# Exploring a nanobody interface with the ribonuclease VapC

The starting design was a 120-residue nanobody modeled against the ribonuclease VapC from Verrucomicrobiota. All structures and binding effects here are computed estimates, and none has been tested experimentally.

Target sequence: MILIDSCIYIEHLRAGRDPAQVFAPYAQRHDLATCGVIRCEVIRGMRTPKARRALADYMDCLLYIPTLNNVWEAAEEVLWQTDRAGFKIPVTDAIIAVCAMKAGGAVLTKDKHFKAIPGLRVFEEFPG

Starting nanobody: QVQLQESGGGLVQPGGSLRLSCAASGLTGLAKDASWYRQAPGKERELVATTSRDGSYTQYADSVKGRFTISRDNAKNTVSLQMNSLKPEDTAVYYCNLTAEIKNVFYFYWGQGTQVTVSS

Folding the sequences together gives this model.
Amino acid sequence: MILIDSCIYIEHLRAGRDPAQVFAPYAQRHDLATCGVIRCEVIRGMRTPKARRALADYMDCLLYIPTLNNVWEAAEEVLWQTDRAGFKIPVTDAIIAVCAMKAGGAVLTKDKHFKAIPGLRVFEEFPG
Amino acid sequence: QVQLQESGGGLVQPGGSLRLSCAASGLTGLAKDASWYRQAPGKERELVATTSRDGSYTQYADSVKGRFTISRDNAKNTVSLQMNSLKPEDTAVYYCNLTAEIKNVFYFYWGQGTQVTVSS
């Protein structure tokens, strides 16, 4: 399972590439996933209703990792511990990280904040 | 009580080598990933290397790839970092980290740190 971070969607969209087409080859080898935070971050950046609907329809096809109470509770502890360890991560990154960790997966991202989170598995490019 | 103790730090000339070791007590068999972080003065703590229990997931910071090797001995609950071709920019306090999941919560256990200084 690979949870695709917002920055990966945005990178492809800015280059004029359709994320649905870019990710399609990897869907055969990996369970591609999303969560509420990522969906909000990606969808809010769509400039037209047509682009918004197209991307939302694609994201509806992904594995959805729900942000239940146990995700919030685990993120609270992650944030408290990372602060005590002397590094600062956004709350939204902690939620995304916990969703991936609880699902036994990894995050696909180029955001350095994720590499700071102990125990989180991170890829900058799709594996394999 | 979980405790991690790093050793093997010191002063070394550029191009030299050091081997860091981390011994864990109080938490055995539950650790998933083992990692080395470092923190230079005035900078945030950064990941240097991480490896899973079986080694199937192993990652290095770009600045250390090809020079550093993480390894672990699960029977002895130790994690090591072989540092070769050391550079002045590798000067930092190095921290061992183990992660565990207990009752759906993730815990990060840190050592006290060991100083590595690379200077001529």

Residues are numbered sequentially along each chain, without an antibody numbering scheme.

The nanobody sat across a helical surface and the loops beside it. In CDR3, V105, F106 and F108 lay along the target helix carrying A74, E77, V78, Q81 and T82, while N97 and T99 met target P118. Framework residues R45 and W110 leaned against target F87. From CDR2, Y57 reached target R121 and F123, and D33 in CDR1 formed a salt bridge with the same arginine.

Each variant was built from and compared with the best design so far, called the reference, beginning with this one.

## F106Y

Honestly, F106Y looked like a wash for predicted binding. In CDR3, the tyrosine kept the phenylalanine's contacts with target A74, M101 and K102, along with its backbone hydrogen bond to Q81. It also added a hydrogen bond to the backbone of target K102.

Elsewhere, binder Y37 gained a bond to the target's K115 backbone, and binder T99 lost touch with target G119. The site apparently had room for a hydroxyl without rewarding it, so F106 stayed.

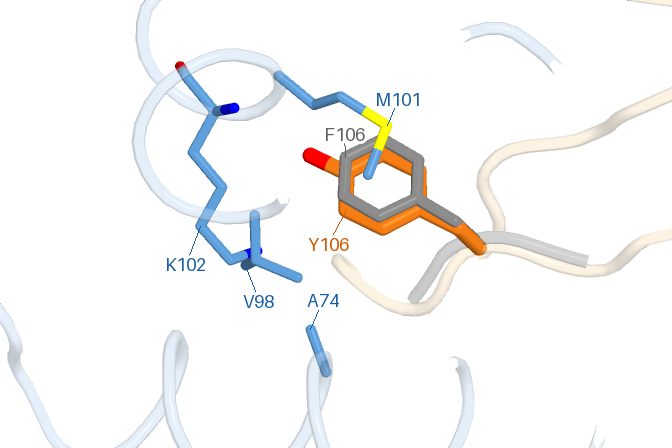
F106Y beside target A74, V98, M101 and K102, with the old side chain in gray, the new one in orange and target residues in blue. The close-ups each come from a single predicted structure, whose polar contacts are dashed; the text goes by what most predictions agree on, which may be fewer bonds.

## Y57T

In the Y57T variant, the predicted hold on the target was far weaker. The CDR2 tyrosine had rested against target R121 and F123 and hydrogen-bonded to the V122 backbone. With threonine, the nanobody could not be placed reliably.

A flat ring can lie along an arginine side chain and meet another ring, and threonine was probably too short to do either here. The substitution was dropped.

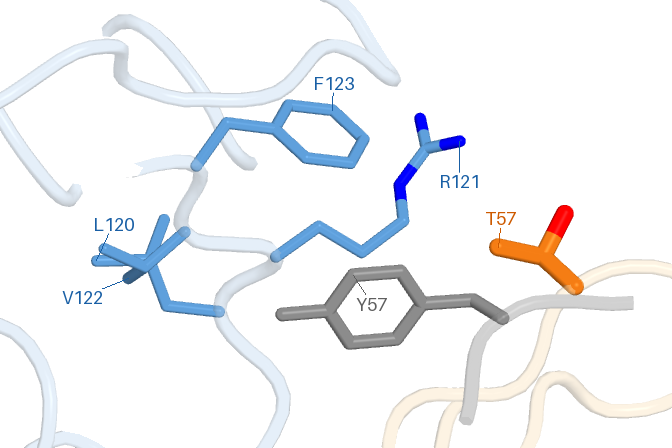
Y57T near target L120, R121, V122 and F123.

## Y57F

Judged against the reference, Y57F had a firmer predicted hold. Phenylalanine kept the contacts with target R121 and F123 while giving up the hydrogen bond to V122, which suggested that the ring mattered more than its hydroxyl.

Binder Y37 gained its bond to target K115 and binder T99 lost target G119, but both shifts had also accompanied the neutral F106Y. The contacts therefore did not fully explain the gain. This variant became the reference.

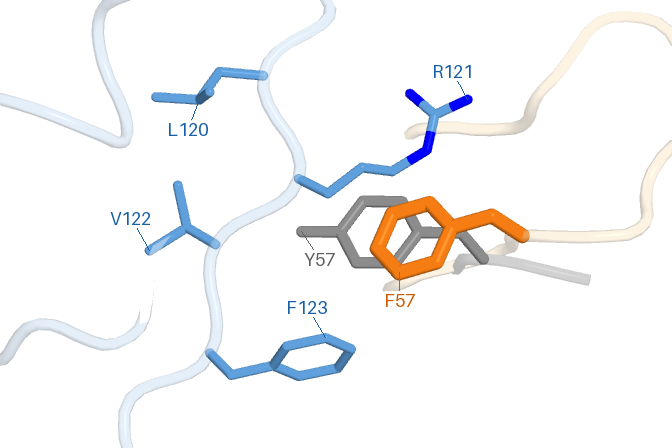
Y57F alongside target L120, R121, V122 and F123.

## N97L/F108V

For N97L/F108V, predicted binding went sharply downward. Both CDR3 residues had touched target P118, and F108 had also covered V78 and Q81. The variant yielded no dependable binding geometry.

Valine has much less reach than phenylalanine, and leucine replaced a polar amide with hydrocarbon. Either could have disturbed the fit around the proline, and neither was kept.

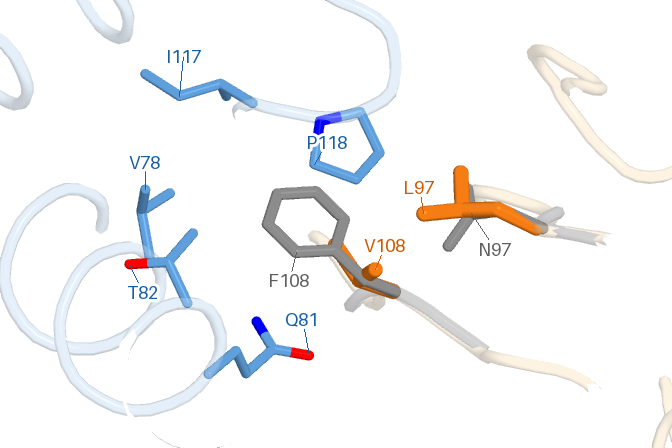
F108V and N97L laid onto the earlier design's pose, near target V78, Q81, T82, I117 and P118.

## F57Y/F108M

Built from the reference, F57Y/F108M was predicted to be a far weaker binder. Y57 recovered the hydrogen bond to target V122. M108 still touched target V78, Q81 and P118, but its backbone no longer bonded to Q81.

Nearby, binder V105 lost target E77 and binder F106 lost target A74, while framework contacts shifted. Flexible methionine may have braced CDR3 less well than a ring, although undoing the helpful Y57F could also have contributed. The reference stood.

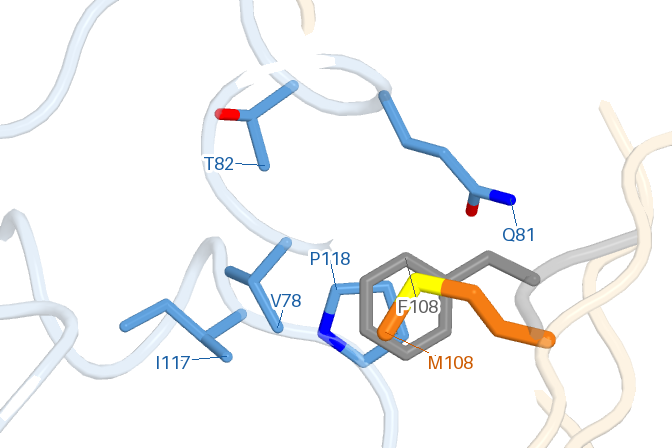
F108M among target V78, Q81, T82, I117 and P118.

## D33Y/S52A/F108L

D33Y/S52A/F108L looked like a step backward in predicted binding. In the reference, D33 touched target G119, and Y33 extended that contact to M101. A52 lost the serine's faint brush with target R121. L108 retained target Q81 and P118 but lost V78 and the backbone bond to Q81.

Binder F106 also lost its bond to Q81, and binder F57 slipped off target F123. Loosening along the helix may have outweighed the added contact, though no single substitution could be blamed. All three were discarded.

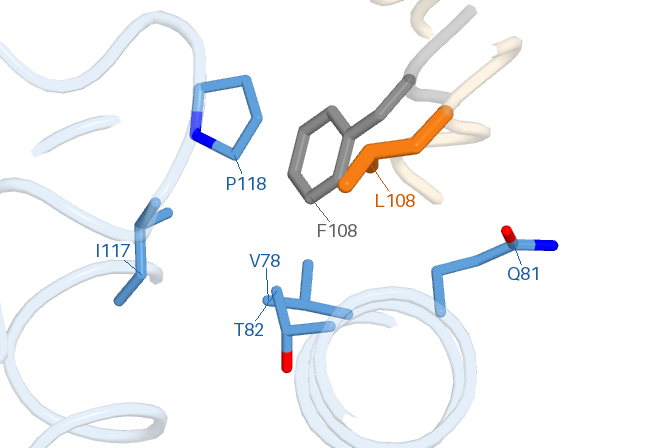
F108L near target V78, Q81, T82, I117 and P118.

## R53S/N104G/V105L

With R53S/N104G/V105L, the modeled hold on the target grew stronger. Position 53 in CDR2 made no lasting contact before or after. In CDR3, N104 had only grazed target N70, A74 and K102, whereas G104 made a backbone hydrogen bond to K102. L105 settled against target A74, where valine had touched E77. Binder T99 traded target P118 for G119.

Glycine permits unusual backbone angles and may have eased the loop into place, while alanine offers leucine a nonpolar partner. The credit belonged to the set, and all three substitutions entered the reference.

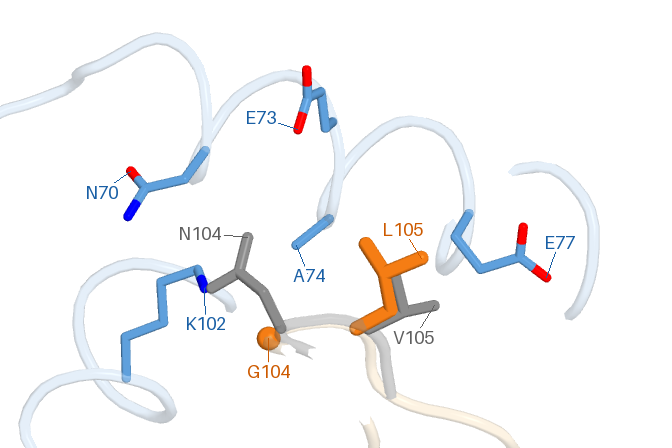
N104G and V105L beside target N70, E73, A74, E77 and K102.

## D33Y/N97Y

Against the new reference, the predicted grip of D33Y/N97Y was far looser. Binder D33 and N97 had touched the adjacent target residues G119 and P118, respectively. With two tyrosines, no credible pose emerged.

The rings may have crowded this short stretch of target loop. Y33 had been compatible with a defined pose earlier, which cast some suspicion on Y97 or on the pairing. Neither was carried forward.

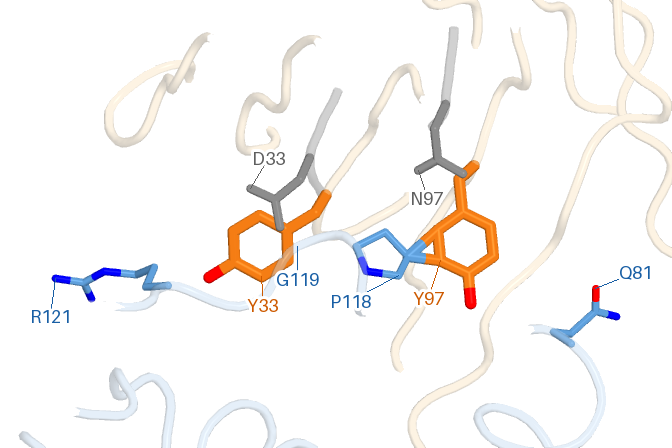
D33Y and N97Y near target Q81, P118, G119 and R121.

## D33H/G104Y/F108W

D33H/G104Y/F108W sent predicted binding steeply down. H33 kept the contact with target G119 and added a hydrogen bond to its backbone. Y104 preserved the backbone bond to target K102. W108 retained the phenylalanine's interactions and also reached target T82 and I117.

Only the contact between binder T99 and target G119 disappeared, so the contacts did not explain a drop this large. Three bulkier side chains may have introduced strain. The reference was retained.

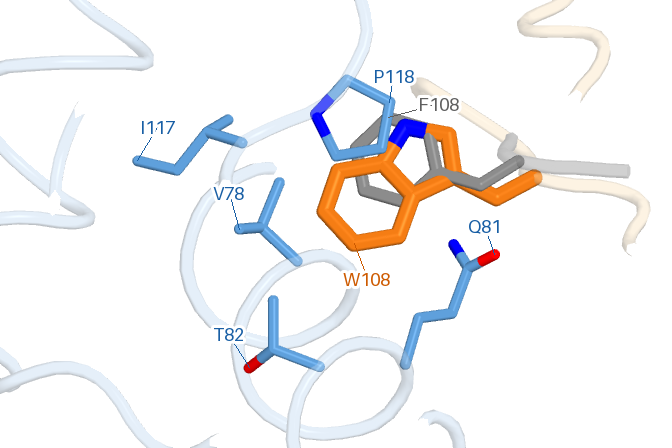
F108W among target V78, Q81, T82, I117 and P118.

## F57E/F106V/F108I

The F57E/F106V/F108I variant came out as a much weaker binder in the prediction, and its position on the target was uncertain. It removed three rings at once: one against target R121 and F123, one against A74, M101 and K102, and one against V78, Q81 and P118.

Glutamate could in principle pair with arginine, but nothing suggested that this made up for the lost nonpolar surface. The variant was set aside.

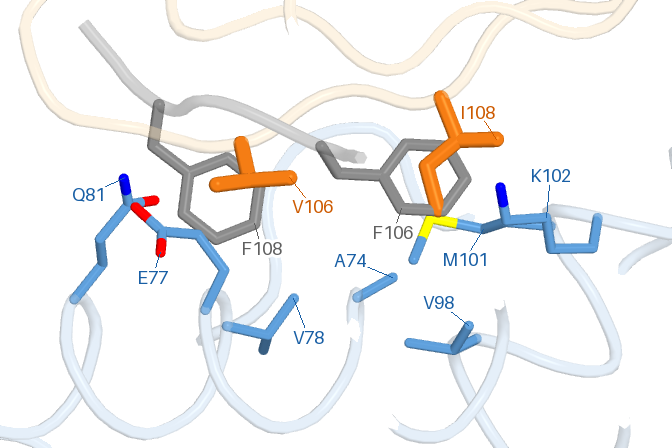
F106V and F108I near target A74, E77, V78, Q81, V98, M101 and K102.

## F57N

F57N looked like a large step backward for predicted affinity. Phenylalanine had engaged both target R121 and F123, while asparagine only skimmed R121.

Like Y57T, this was a lone substitution, which strengthened the inference that a small polar side chain could not replace the ring. F57 stayed.

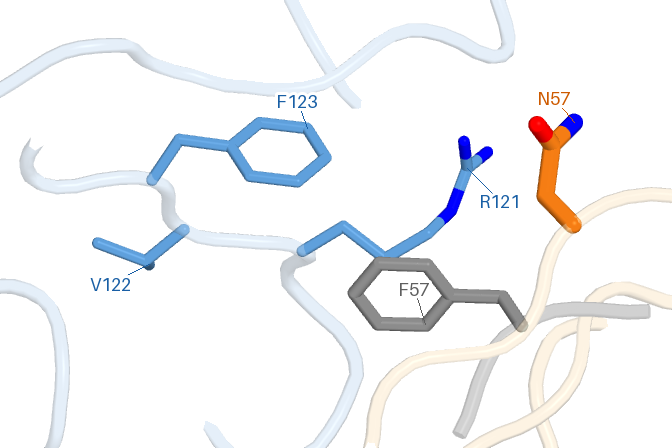
F57N beside target R121, V122 and F123.

## D33T/F57Y

In the D33T/F57Y variant, the computed hold was stronger. T33 touched target G119, as aspartate had. Y57 kept target R121 and F123 and regained the hydrogen bond to the V122 backbone, while binder Q59 lost its own bond to that residue. Binder F108 added target T82.

Small, uncharged threonine may have suited G119 better than an aspartate that had already lost its salt bridge. Since phenylalanine had earlier beaten tyrosine at 57, the gain could have come from T33 or from the changed context. Both substitutions joined the reference.

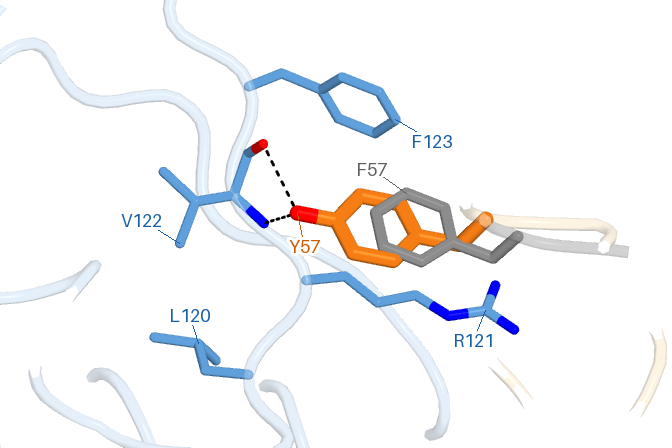
F57Y alongside target L120, R121, V122 and F123.

## T33W/L105F

Compared with the reference, T33W/L105F had a looser predicted hold. W33 kept target G119 and hydrogen-bonded to its backbone. F105 spread from target A74 to E73 and E77, while binder F106 lost A74. Binder Q59 regained its bond to target V122.

The ring at 105 may have displaced its neighbor, and two glutamates make poor company for a hydrophobic group. Tryptophan's bulk could also have carried a cost. Neither substitution was kept.

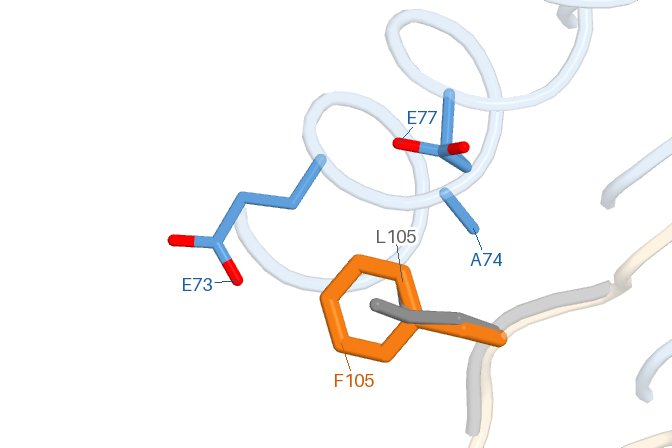
L105F next to target E73, A74 and E77.

## Y57N/F108L

For Y57N/F108L, the direction of predicted binding was strongly downward, with no trustworthy arrangement of the complex. The variant removed the ring beside target R121 and F123 and the one spanning V78, Q81, T82 and P118.

Asparagine at 57 had already been very damaging alone, so this result said little about leucine at 108. The reference did not change.

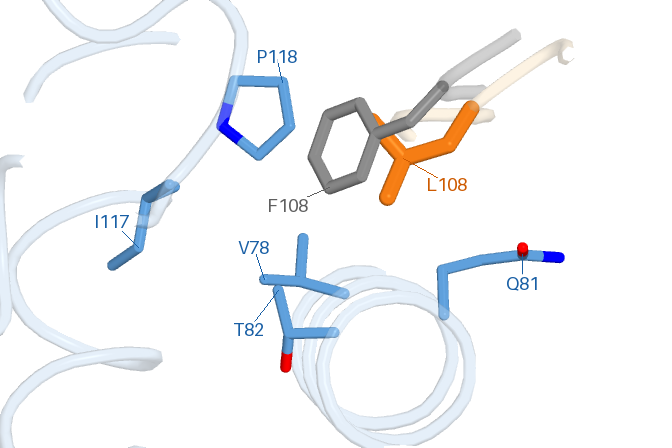
F108L near target V78, Q81, T82, I117 and P118.

## S52T/Q59L/L105V

Made from the same reference, S52T/Q59L/L105V was the weaker predicted binder. In CDR2, T52 lost the serine's slight contact with target R121, and L59 touched target K115 where glutamine had brushed V122 and F123. V105 went back from target A74 to E77. Binder F106 also lost A74, while binder Y37 picked up target A116.

The result fitted a benefit from covering A74, although the CDR2 substitutions could have shared the blame. This variant was not adopted.

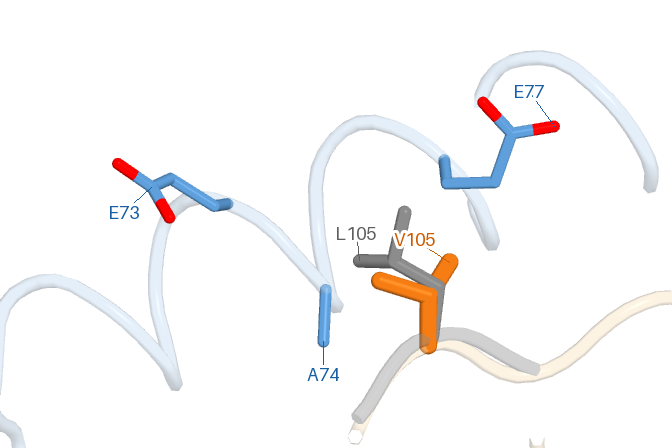
L105V beside target E73, A74 and E77.

## L105M/F106N/Y107H

Honestly, L105M/F106N/Y107H looked like a major setback for predicted binding. M105 only grazed target E73 and A74. F106 had covered target A74, V78, M101 and K102, but N106 kept just a faint contact with M101. H107 lost the tyrosine's contact with target E77.

The backbone bonds from binder positions 106 and 108 to target Q81 both vanished. Stripping nonpolar surface from three consecutive residues probably loosened this part of CDR3, and all three substitutions were dropped.

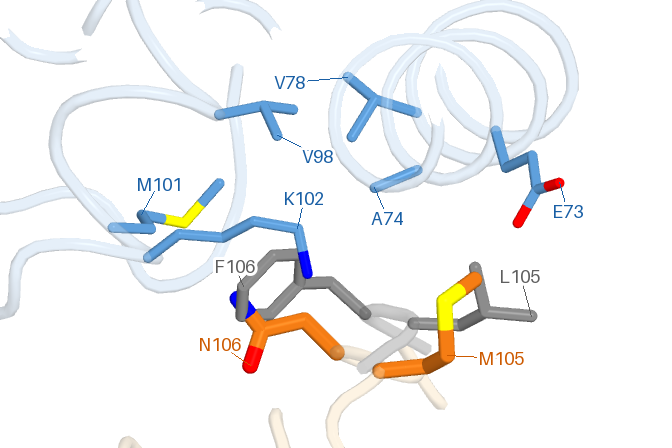
F106N and L105M near target E73, A74, V78, V98, M101 and K102.

## L30R

With L30R, the predicted hold was essentially unchanged. Neither leucine nor arginine at this CDR1 position made a persistent contact with the target, which probably explained why adding a charge mattered so little. L30 was retained.

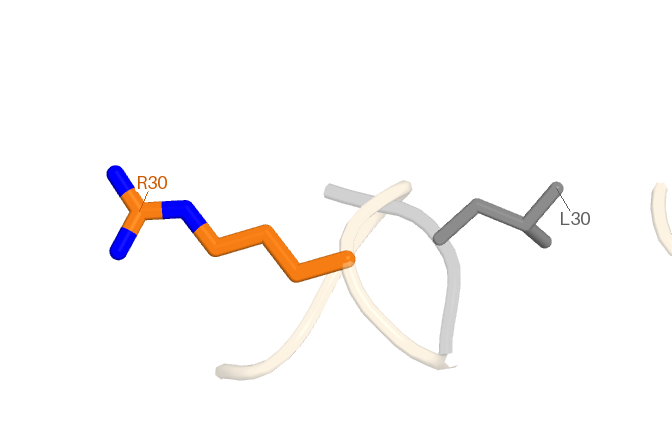
L30R, with no target residue close enough to be drawn.

## The final design

The best design was the reference established by D33T/F57Y. It differed from the start by D33T/R53S/N104G/V105L, with position 57 back at tyrosine. Its predicted binding was far better than the starting design's, and its interface was modeled with confidence.

Final nanobody: QVQLQESGGGLVQPGGSLRLSCAASGLTGLAKTASWYRQAPGKERELVATTSSDGSYTQYADSVKGRFTISRDNAKNTVSLQMNSLKPEDTAVYYCNLTAEIKGLFYFYWGQGTQVTVSS

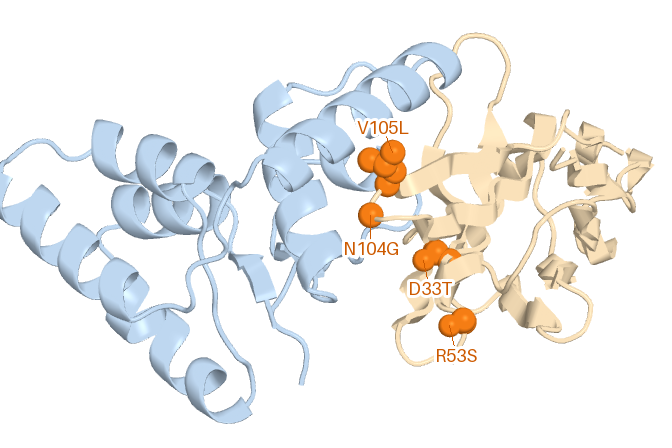
The whole final complex, with the target in pale blue, the binder in pale orange and side chains that differ from the start as orange spheres.

## What this target wants from a binder

The predictions favored three aromatic anchors. The clearest was binder position 57, where tyrosine or phenylalanine lay against target R121 and F123 and small polar replacements fared badly. Position 106 accepted either ring against target A74, M101 and K102. At 108, phenylalanine covered target V78, Q81, T82 and P118. Every variant that replaced it did worse, though each carried other substitutions too.

Around those anchors, the favored design had glycine at 104, leucine at 105 against target A74, and backbone hydrogen bonds from CDR3 to target Q81 and K102. Compact, polar T33, N97 and T99 lined target P118 and G119. Binder Y107 met target E77, and framework residues Y37, R45 and W110 gathered around target F87. These supporting positions were either left unchanged or varied only in combination, so their individual preferences remained less certain.

The predictions argued for keeping the anchor rings and against combinations that put bulky side chains at 33 or 97. Extra contacts and hydrogen bonds were no guarantee of better predicted binding, and the favored design paired its rings with modestly sized neighbors that left the CDR3 backbone bonds intact.